The starting design is a 112-residue nanobody with no reliably predicted position on its target, a type III chaperone from Vibrio. Its CDR1 is largely hydrophobic, its CDR2 is rich in charged residues, and its short CDR3 carries two adjacent phenylalanines.

Target sequence: MANGFITSLLTDFASRCQLEPLVFDEDDCCHLLVEQNTAITIRAQEDRVTLIGLISGNKPSADILHQHMKDALTQGSPAVCWEEETGYIGFIHLPQQLLTASFFDESFANFIEWLKSANTQEVTNKTTEVPETNTTHFSTLRV

Starting design: EVQLVESGGGLVQAGGSLRLSCVASGIGIGLLILAWYRQPPGNERDWVATIRGDETRYADSVKGRFTVSRDNAKNTLYLQMNSLEPEDTATYYCWDFFRDIWGQGTLVTVSS

The two are predicted to dock like this:
Amino acid sequence: MANGFITSLLTDFASRCQLEPLVFDEDDCCHLLVEQNTAITIRAQEDRVTLIGLISGNKPSADILHQHMKDALTQGSPAVCWEEETGYIGFIHLPQQLLTASFFDESFANFIEWLKSANTQEVTNKTTEVPETNTTHFSTLRV
Amino acid sequence: EVQLVESGGGLVQAGGSLRLSCVASGIGIGLLILAWYRQPPGNERDWVATIRGDETRYADSVKGRFTVSRDNAKNTLYLQMNSLEPEDTATYYCWDFFRDIWGQGTLVTVSS
Repeated sequence: MANGFITSLLTDFASRCQLEPLVFDEDDCCHLLVEQNTAITIRAQEDRVTLIGLISGNKPSADILHQHMKDALTQGSPAVCWEEETGYIGFIHLPQQLLTASFFDESFANFIEWLKSANTQEVTNKTTEVPETNTTHFSTLRV
Repeated sequence: EVQLVESGGGLVQAGGSLRLSCVASGIGIGLLILAWYRQPPGNERDWVATIRGDETRYADSVKGRFTVSRDNAKNTLYLQMNSLEPEDTATYYCWDFFRDIWGQGTLVTVSS
């Protein structure tokens, strides 16, 4: 159940992105399609917000899963989960006591870039390096 | 407000085909992780098939016979069941991963 702080965080996020207001549904989820190809779910919980994204591909090896766990522990990177029924999912918890507008915006952007990288590694070889890097704002969001 | 409603169940002879539908309301279906489960009489629910984005997954028992798909314009999830066997007799449910909600189910009976 989303509290007022987390609800306002989502509303303010949508405003900063110049979008129609985003709201959590009855089950405290907001589903987004970023840049027409990256599906992300924002889930509100009592004391945190969770970003959830889909990673394409077959069952990852135990070594890949273990490395993701270590990265999450040591670097705060997103974690992953595999289930035969639901597939390969990446996620990160954002504790409420850390949530500012800037922290949320940075975390969301970083999660998108992490998810894109995870999808490339699980499906194909790494893509060619992008010529330049910048903080990319979302170009398209869909409910 | 978000609801899943299954339809298309019925009585069919072994070897026959049947297509189930699950209509979602209150949310667009294209970004969800959706699955079909079935509950044979007197047994637990068993996973059948899942669709997420353009990816599909199937239980071994139905691979090659069943196909899950969706139509975003109609906001509907489908399960095409071919080469039906009496063991496929069950109440079929659609399920939404993120909300952990189920439809009311539609009964499929396969007679020998």

All structures here are computed models, and the binding outcomes are predictions drawn from them, not measurements. Numbering runs sequentially along each chain, without an antibody scheme. Each mutant is made from and compared with the baseline, the best design so far.

## Mutant 1: position 55

Changing glutamate 55 to tyrosine puts an aromatic ring in place of a CDR2 acid with no assignable contacts. All told, the mutant is predicted to bind more weakly. Its placement remains uncertain, so no contact explains the loss.

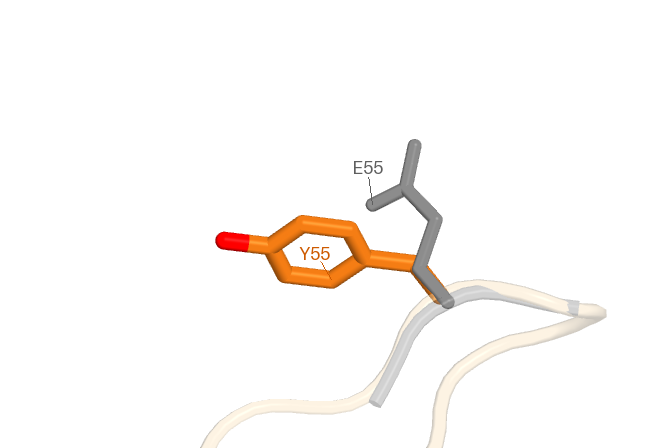
Glutamate 55 to tyrosine, with the old binder laid onto the new pose, the old side chain gray and the new one orange; target residues, otherwise blue, are too distant to draw. These views use one predicted model apiece and draw its polar contacts as dashes; the description keeps to bonds found in a majority of the models.

## Mutant 2: position 31

Substituting leucine 31 to asparagine makes a hydrophobic CDR1 position polar. This weakens predicted binding. The nanobody still has no settled orientation, which leaves the cause open.

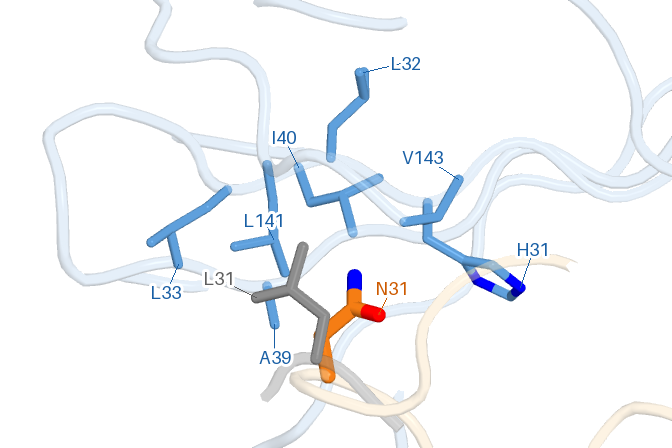
Leucine 31 to asparagine, with target residues including His31, Leu32 and Leu33.

## Mutant 3: positions 52 and 98

Arginine 52 to tyrosine removes a CDR2 charge, while phenylalanine 98 to leucine removes a CDR3 ring. Predicted affinity goes down. No dependable interface emerges, and the two effects cannot be separated.

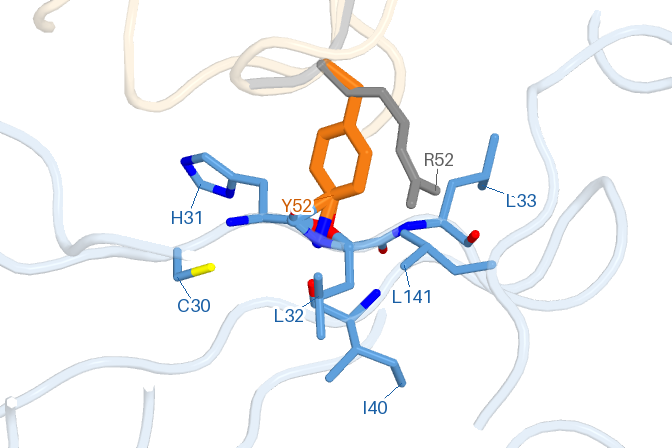
Arginine 52 to tyrosine, with the old binder laid onto the new pose, near target Cys30, His31, Leu32 and Leu33.

## Mutant 4: position 32

Leucine 32 to isoleucine keeps this CDR1 side chain hydrophobic but moves its branch nearer the backbone. Modelled binding seems weaker than for the baseline. The complex is too uncertain to show why.

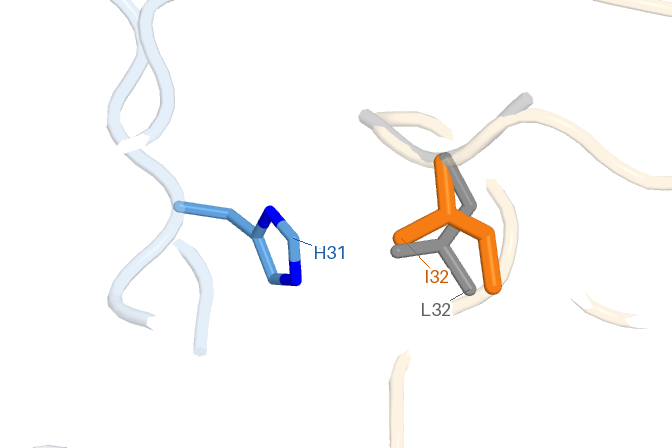
Leucine 32 to isoleucine, beside target His31.

## Mutant 5: positions 31 and 52

Leucine 31 to phenylalanine adds bulk to CDR1, and arginine 52 to isoleucine makes CDR2 more hydrophobic. Computed affinity decreases. The nanobody again finds no clear site, and neither substitution can be blamed alone.

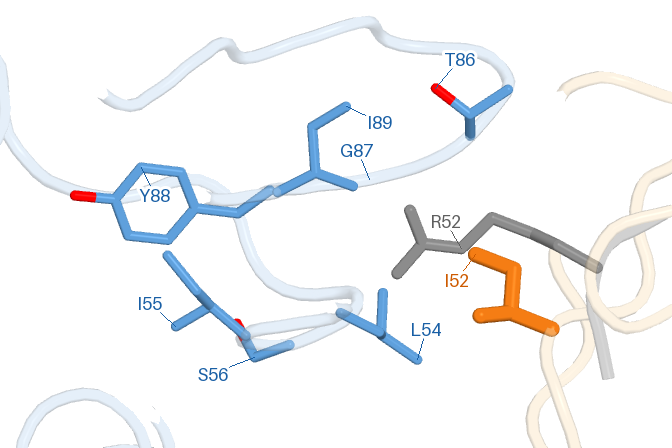
Arginine 52 to isoleucine, with target Leu54 to Ser56 and Thr86 to Ile89.

## Mutant 6: position 99

Arginine 99 to phenylalanine trades a CDR3 charge for a third consecutive aromatic ring. With this change, recognition of the target is expected to deteriorate. There are no trustworthy contacts to interpret.

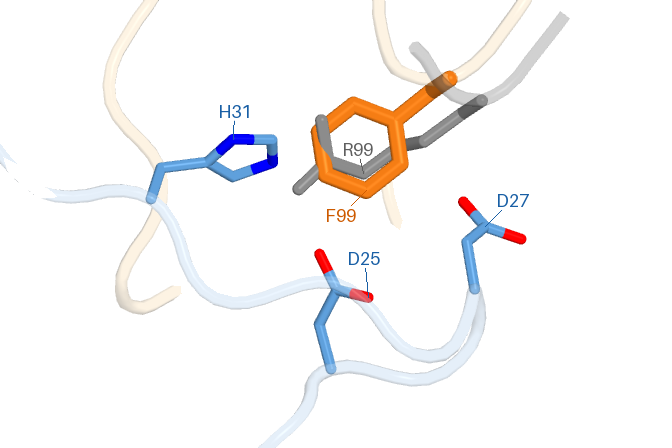
Arginine 99 to phenylalanine, near target Asp25, Asp27 and His31.

## Mutant 7: positions 57 and 99

Arginine 57 to tryptophan and arginine 99 to threonine remove positive charges from CDR2 and CDR3. Overall, the mutant is predicted to bind more weakly. Its orientation is unresolved, as is the cause, and the starting design remains the baseline.

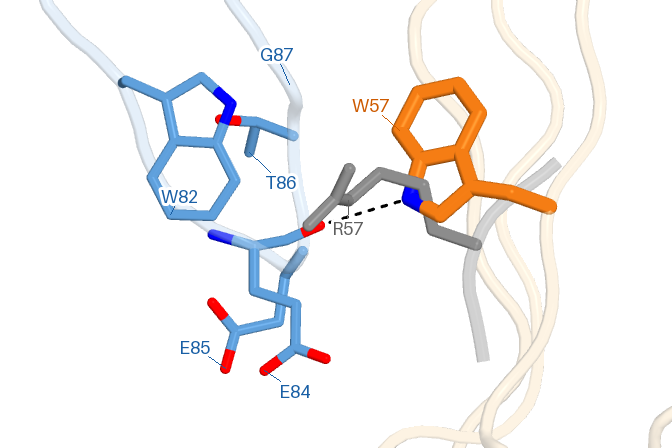
Arginine 57 to tryptophan, with target Trp82 and Glu84 to Gly87.

## Mutant 8: position 96

Aspartate 96 to arginine reverses the charge of a CDR3 residue with no established partner. The substitution improves predicted binding, and this mutant becomes the baseline.

The nanobody now adopts a well-defined position, with its Arg96 lying against target Asp27 and forming a salt bridge to it. That residue belongs to an acidic run on the target, Asp25 to Asp28, which would plausibly repel an aspartate and attract an arginine.

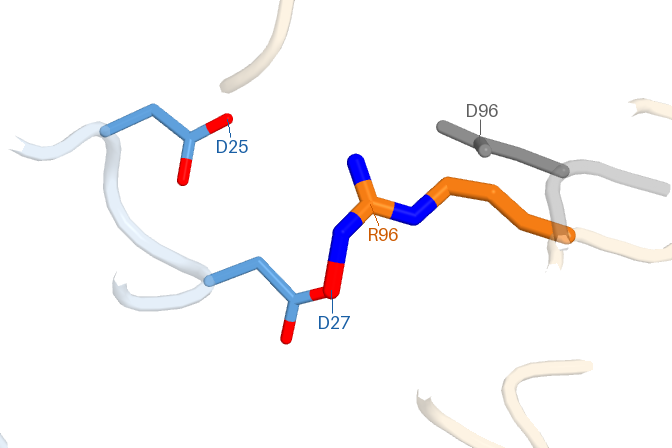
Aspartate 96 to arginine, with target Asp25 and Asp27.

## Mutant 9: positions 52 and 98

This mutant combines arginine 52 to methionine with phenylalanine 98 to tyrosine. Binder Arg52 rests against target Leu54 and Gly87 and hydrogen-bonds to the backbone of Ile55, Thr86 and Tyr88. Binder Phe98 contacts target Cys29, Arg43 and Ile52.

Predicted affinity falls sharply, and the defined placement is lost. Methionine cannot donate arginine's hydrogen bonds, and tyrosine's hydroxyl may fit poorly, so either or both could be responsible. Neither is kept.

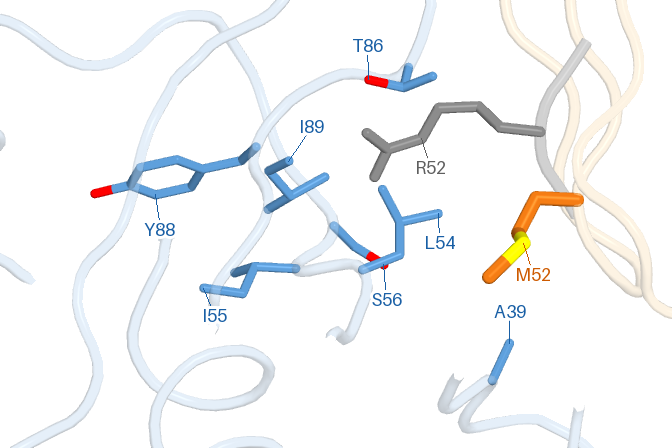
Arginine 52 to methionine, with target residues including Leu54, Ile55, Thr86 and Tyr88.

## Mutant 10: positions 26 and 99

Glycine 26 to glutamate accompanies arginine 99 to lysine. The glycine only grazes target Glu26, while the arginine contacts target Asp27 and forms a salt bridge with it. Modelled binding seems about level with the baseline, which is retained.

Binder Lys99 still touches Asp27 but lacks the bridge, and the new glutamate sits near the like charges of target Asp25 and Glu26. Binder Leu31 leaves target Leu32 and Leu33, while binder Leu32 shifts from target His31 to Leu54. These mostly unfavorable-looking changes do not explain the even result.

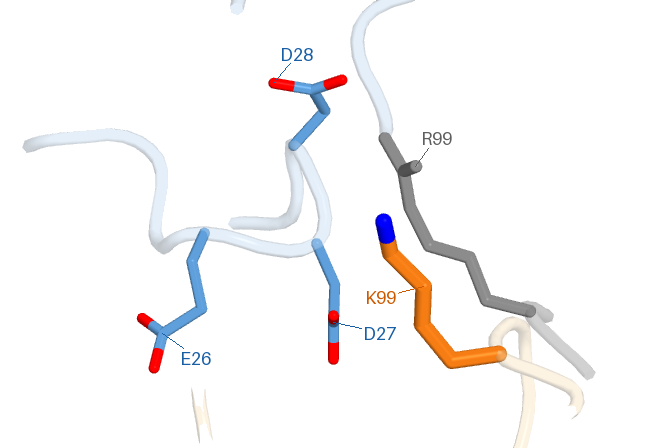
Arginine 99 to lysine, with target Glu26, Asp27 and Asp28.

## Mutant 11: positions 53 and 98

Glycine 53 to proline is paired with phenylalanine 98 to tryptophan. The glycine scarcely reaches target Leu54, and the phenylalanine lies against target Cys29, Arg43 and Ile52. Computed affinity increases greatly, and both substitutions enter the baseline.

Binder Pro53 sits against target Ala39 and Leu54, while Trp98 keeps the old ring's partners and adds target Asp27. Binder Asp54 gains contact with target Leu54 and a hydrogen bond to Ser56, and binder Leu31 reaches target Val143. Binder Ile33 loses target Leu54 and Thr86, and binder Arg52 loses target Gly87. Proline may stiffen CDR2 while the larger ring covers more surface, but their shares of the gain are unknown.

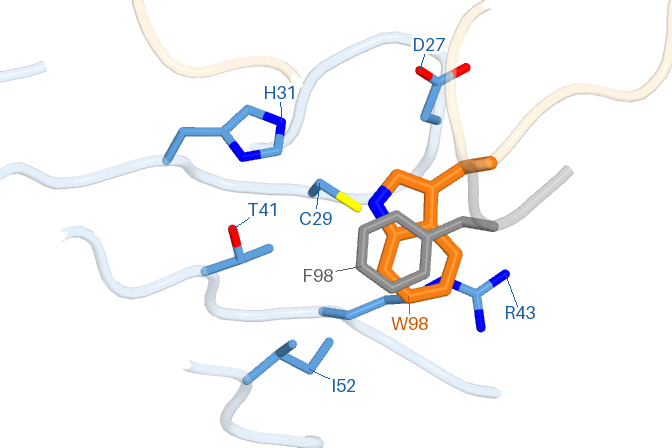
Phenylalanine 98 to tryptophan, with target residues including Asp27, Cys29, Arg43 and Ile52.

## Mutant 12: position 53

Proline 53 to isoleucine replaces the ring touching target Ala39 and Leu54 with a branched chain. Recognition is expected to continue essentially unaltered, and proline stays.

The isoleucine meets target Leu33 instead, and binder Glu1 comes near the like-charged target Glu26. One hydrophobic contact apparently compensates for another, suggesting that proline's rigidity is not essential.

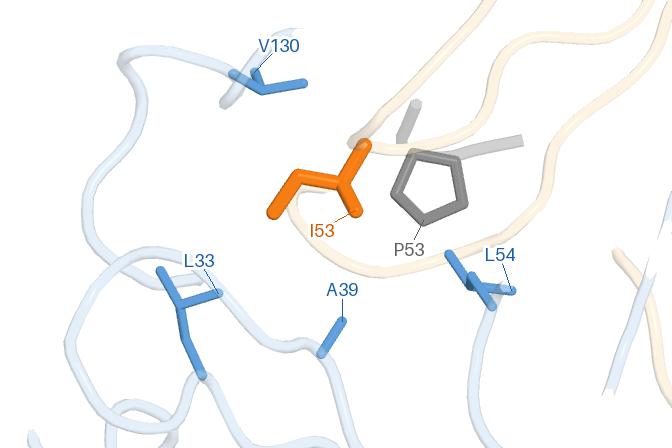
Proline 53 to isoleucine, with target Leu33, Ala39, Leu54 and Val130.

## Mutant 13: position 97

Phenylalanine 97 to aspartate puts a small acid where a CDR3 ring rests on target Thr86 and Ile89. All told, the mutant binds more weakly in the model and is set aside.

The aspartate has no lasting target contact, and binder Trp98 loses target Asp27, although binder Thr50 gains target Glu85. The likely cost is lost nonpolar packing, which a short, charged side chain cannot supply.

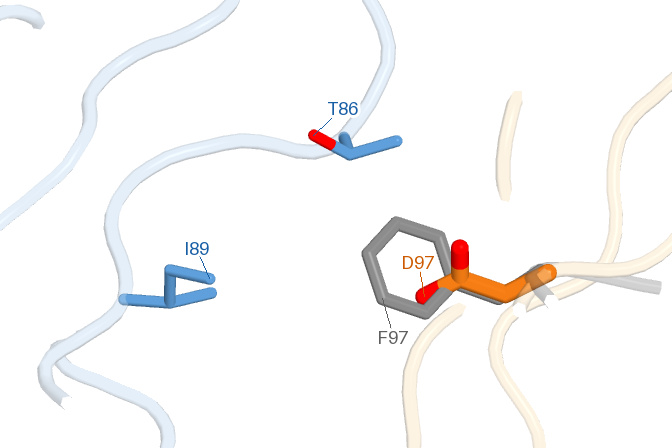
Phenylalanine 97 to aspartate, with target Thr86 and Ile89.

## Mutant 14: position 54

Aspartate 54 to arginine reverses the charge of a CDR2 residue that touches target Leu54 and hydrogen-bonds to Ser56. This weakens predicted binding, so aspartate stays.

The arginine meets target Asn37 instead. Binder Val2 loses a backbone hydrogen bond to target Glu26, and binder Leu31 loses target Val143. Binder Trp98 adds target His31 and Thr41, and binder Arg99 bridges to target Asp28, but these gains apparently fall short. The compact aspartate probably suits the space beside target Ser56 better.

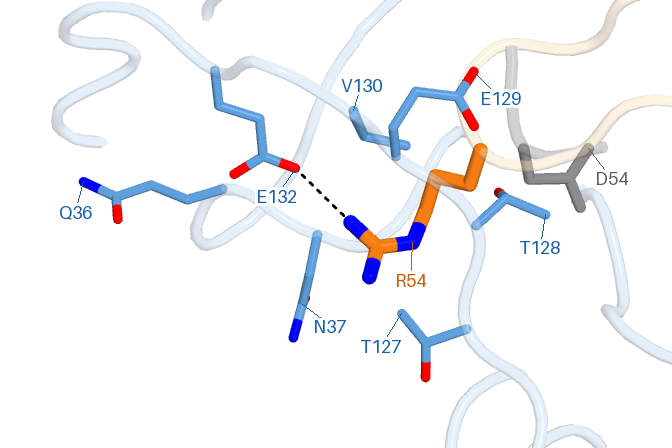
Aspartate 54 to arginine, with target residues including Gln36, Asn37 and Thr127 to Val130.

## Mutant 15: positions 27 and 53

Isoleucine 27 to threonine is combined with proline 53 to isoleucine. Binder Ile27 leans on target Asp25, and the proline on target Ala39 and Leu54. Predicted affinity goes down, leaving the baseline unchanged.

The threonine only brushes target Asp25 and His31, the new isoleucine meets target Leu33, and binder Glu55 loses its hydrogen bond to the target's Gly57 backbone. Because the position 53 substitution is about neutral alone, the smaller, more polar threonine is the likelier cause, though the two may interact.

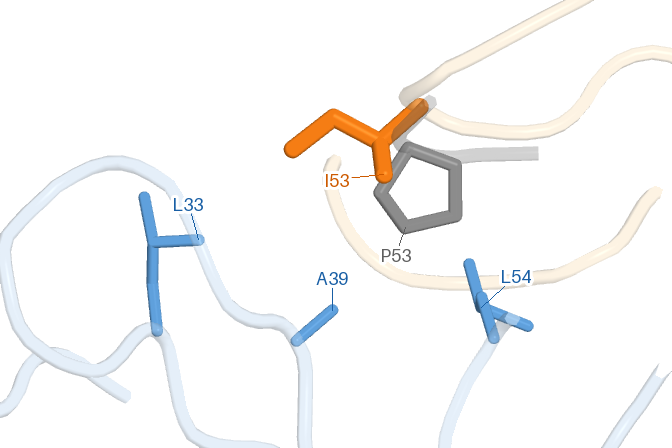
Proline 53 to isoleucine, with target Leu33, Ala39 and Leu54.

## Mutant 16: positions 52 and 55

Arginine 52 to lysine and glutamate 55 to serine both alter CDR2. The arginine touches target Leu54 and hydrogen-bonds to the backbone of Ile55, Thr86 and Tyr88, while the glutamate bonds to the backbone of target Gly57. Modelled binding seems far weaker than for the baseline, and both are dropped.

The nanobody no longer has a dependable position. Lysine keeps the charge but lacks the broad guanidinium group that can span several backbone carbonyls. That may explain the loss, although shortening residue 55 could also contribute.

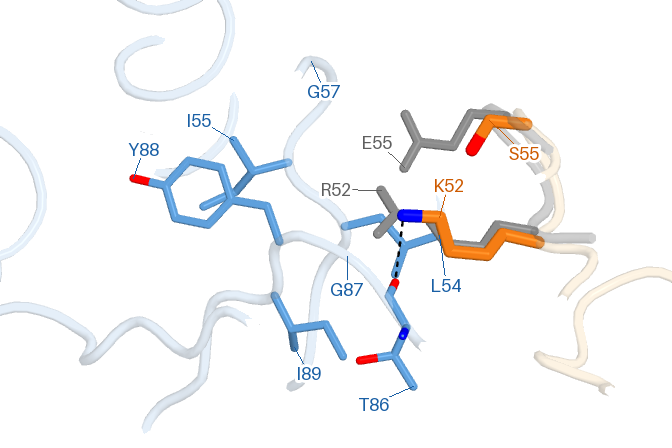
Arginine 52 to lysine and glutamate 55 to serine, with target residues including Ile55, Gly57, Thr86 and Tyr88.

## Mutant 17: position 96

Arginine 96 to isoleucine exchanges a salt-bridge partner of target Asp27 for a hydrophobic residue. Computed affinity decreases, and arginine stays.

The isoleucine makes no persistent contact. Binder Val2 also loses its packing and backbone hydrogen bond with target Glu26, and binder Ile27 leaves target Asp25. Since both aspartate and isoleucine fare worse here, arginine probably contributes real attraction beyond relieving repulsion.

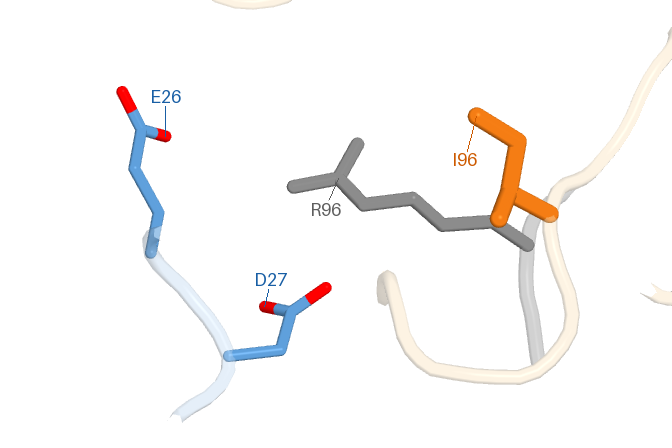
Arginine 96 to isoleucine, with target Glu26 and Asp27.

## Mutant 18: position 34

Leucine 34 to methionine gives an unbranched, more flexible side chain to a CDR1 position with no regular target contact. With this change, recognition is expected to improve, and the mutant becomes the baseline.

The methionine makes no stable target contact either. Elsewhere, binder Ile27 gains target Asp27 and binder Arg99 bridges to target Asp28, while binder Val2 loses its backbone bond to target Glu26 and binder Leu31 leaves target Val143. No direct contact explains the gain, though altered packing within the nanobody might reposition its loops.

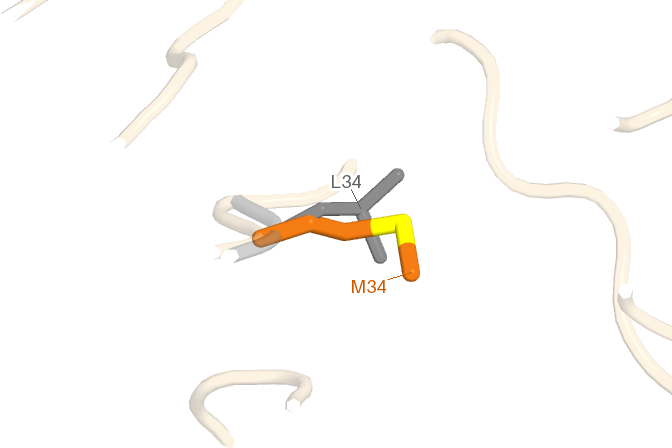
Leucine 34 to methionine, with no target residue close enough to draw.

## What the target wants

The best design overall carries leucine 34 to methionine, glycine 53 to proline, aspartate 96 to arginine and phenylalanine 98 to tryptophan. It is predicted to bind far better than the start, through a confidently modelled interface.

Final design: EVQLVESGGGLVQAGGSLRLSCVASGIGIGLLIMAWYRQPPGNERDWVATIRPDETRYADSVKGRFTVSRDNAKNTLYLQMNSLEPEDTATYYCWRFWRDIWGQGTLVTVSS

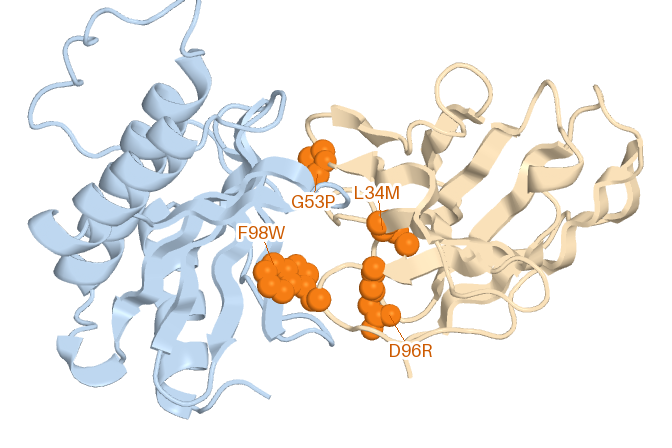
The whole final complex, with the target pale blue, the binder pale orange and the side chains that differ from the start as orange spheres.

At the target's acidic Asp25 to Asp28 stretch, the predictions favor arginine at binder position 96, supported by hydrophobic Ile27. Binder Arg99 adds a salt bridge, though lysine is tolerated there in one paired mutant. They also favor aromatic rings in CDR3, with Phe97 against target Thr86 and Ile89, and Trp98 against target Asp27, Cys29, Arg43 and Ile52.

In CDR2, the favored arrangement has Arg52 bonding to the target backbone at Ile55, Thr86 and Tyr88, a nonpolar proline or isoleucine at 53, and Asp54 and Glu55 bonding to target Ser56 and Gly57 respectively. Methionine at binder position 34 appears to help indirectly.

The predictions argue against aspartate or isoleucine at binder position 96, an acid at 97, arginine at 54 and probably a small polar residue at 27. Replacing Arg52 looks riskiest: although it is never changed alone, both mutants that remove it from the established interface lose their placement and much of their predicted affinity.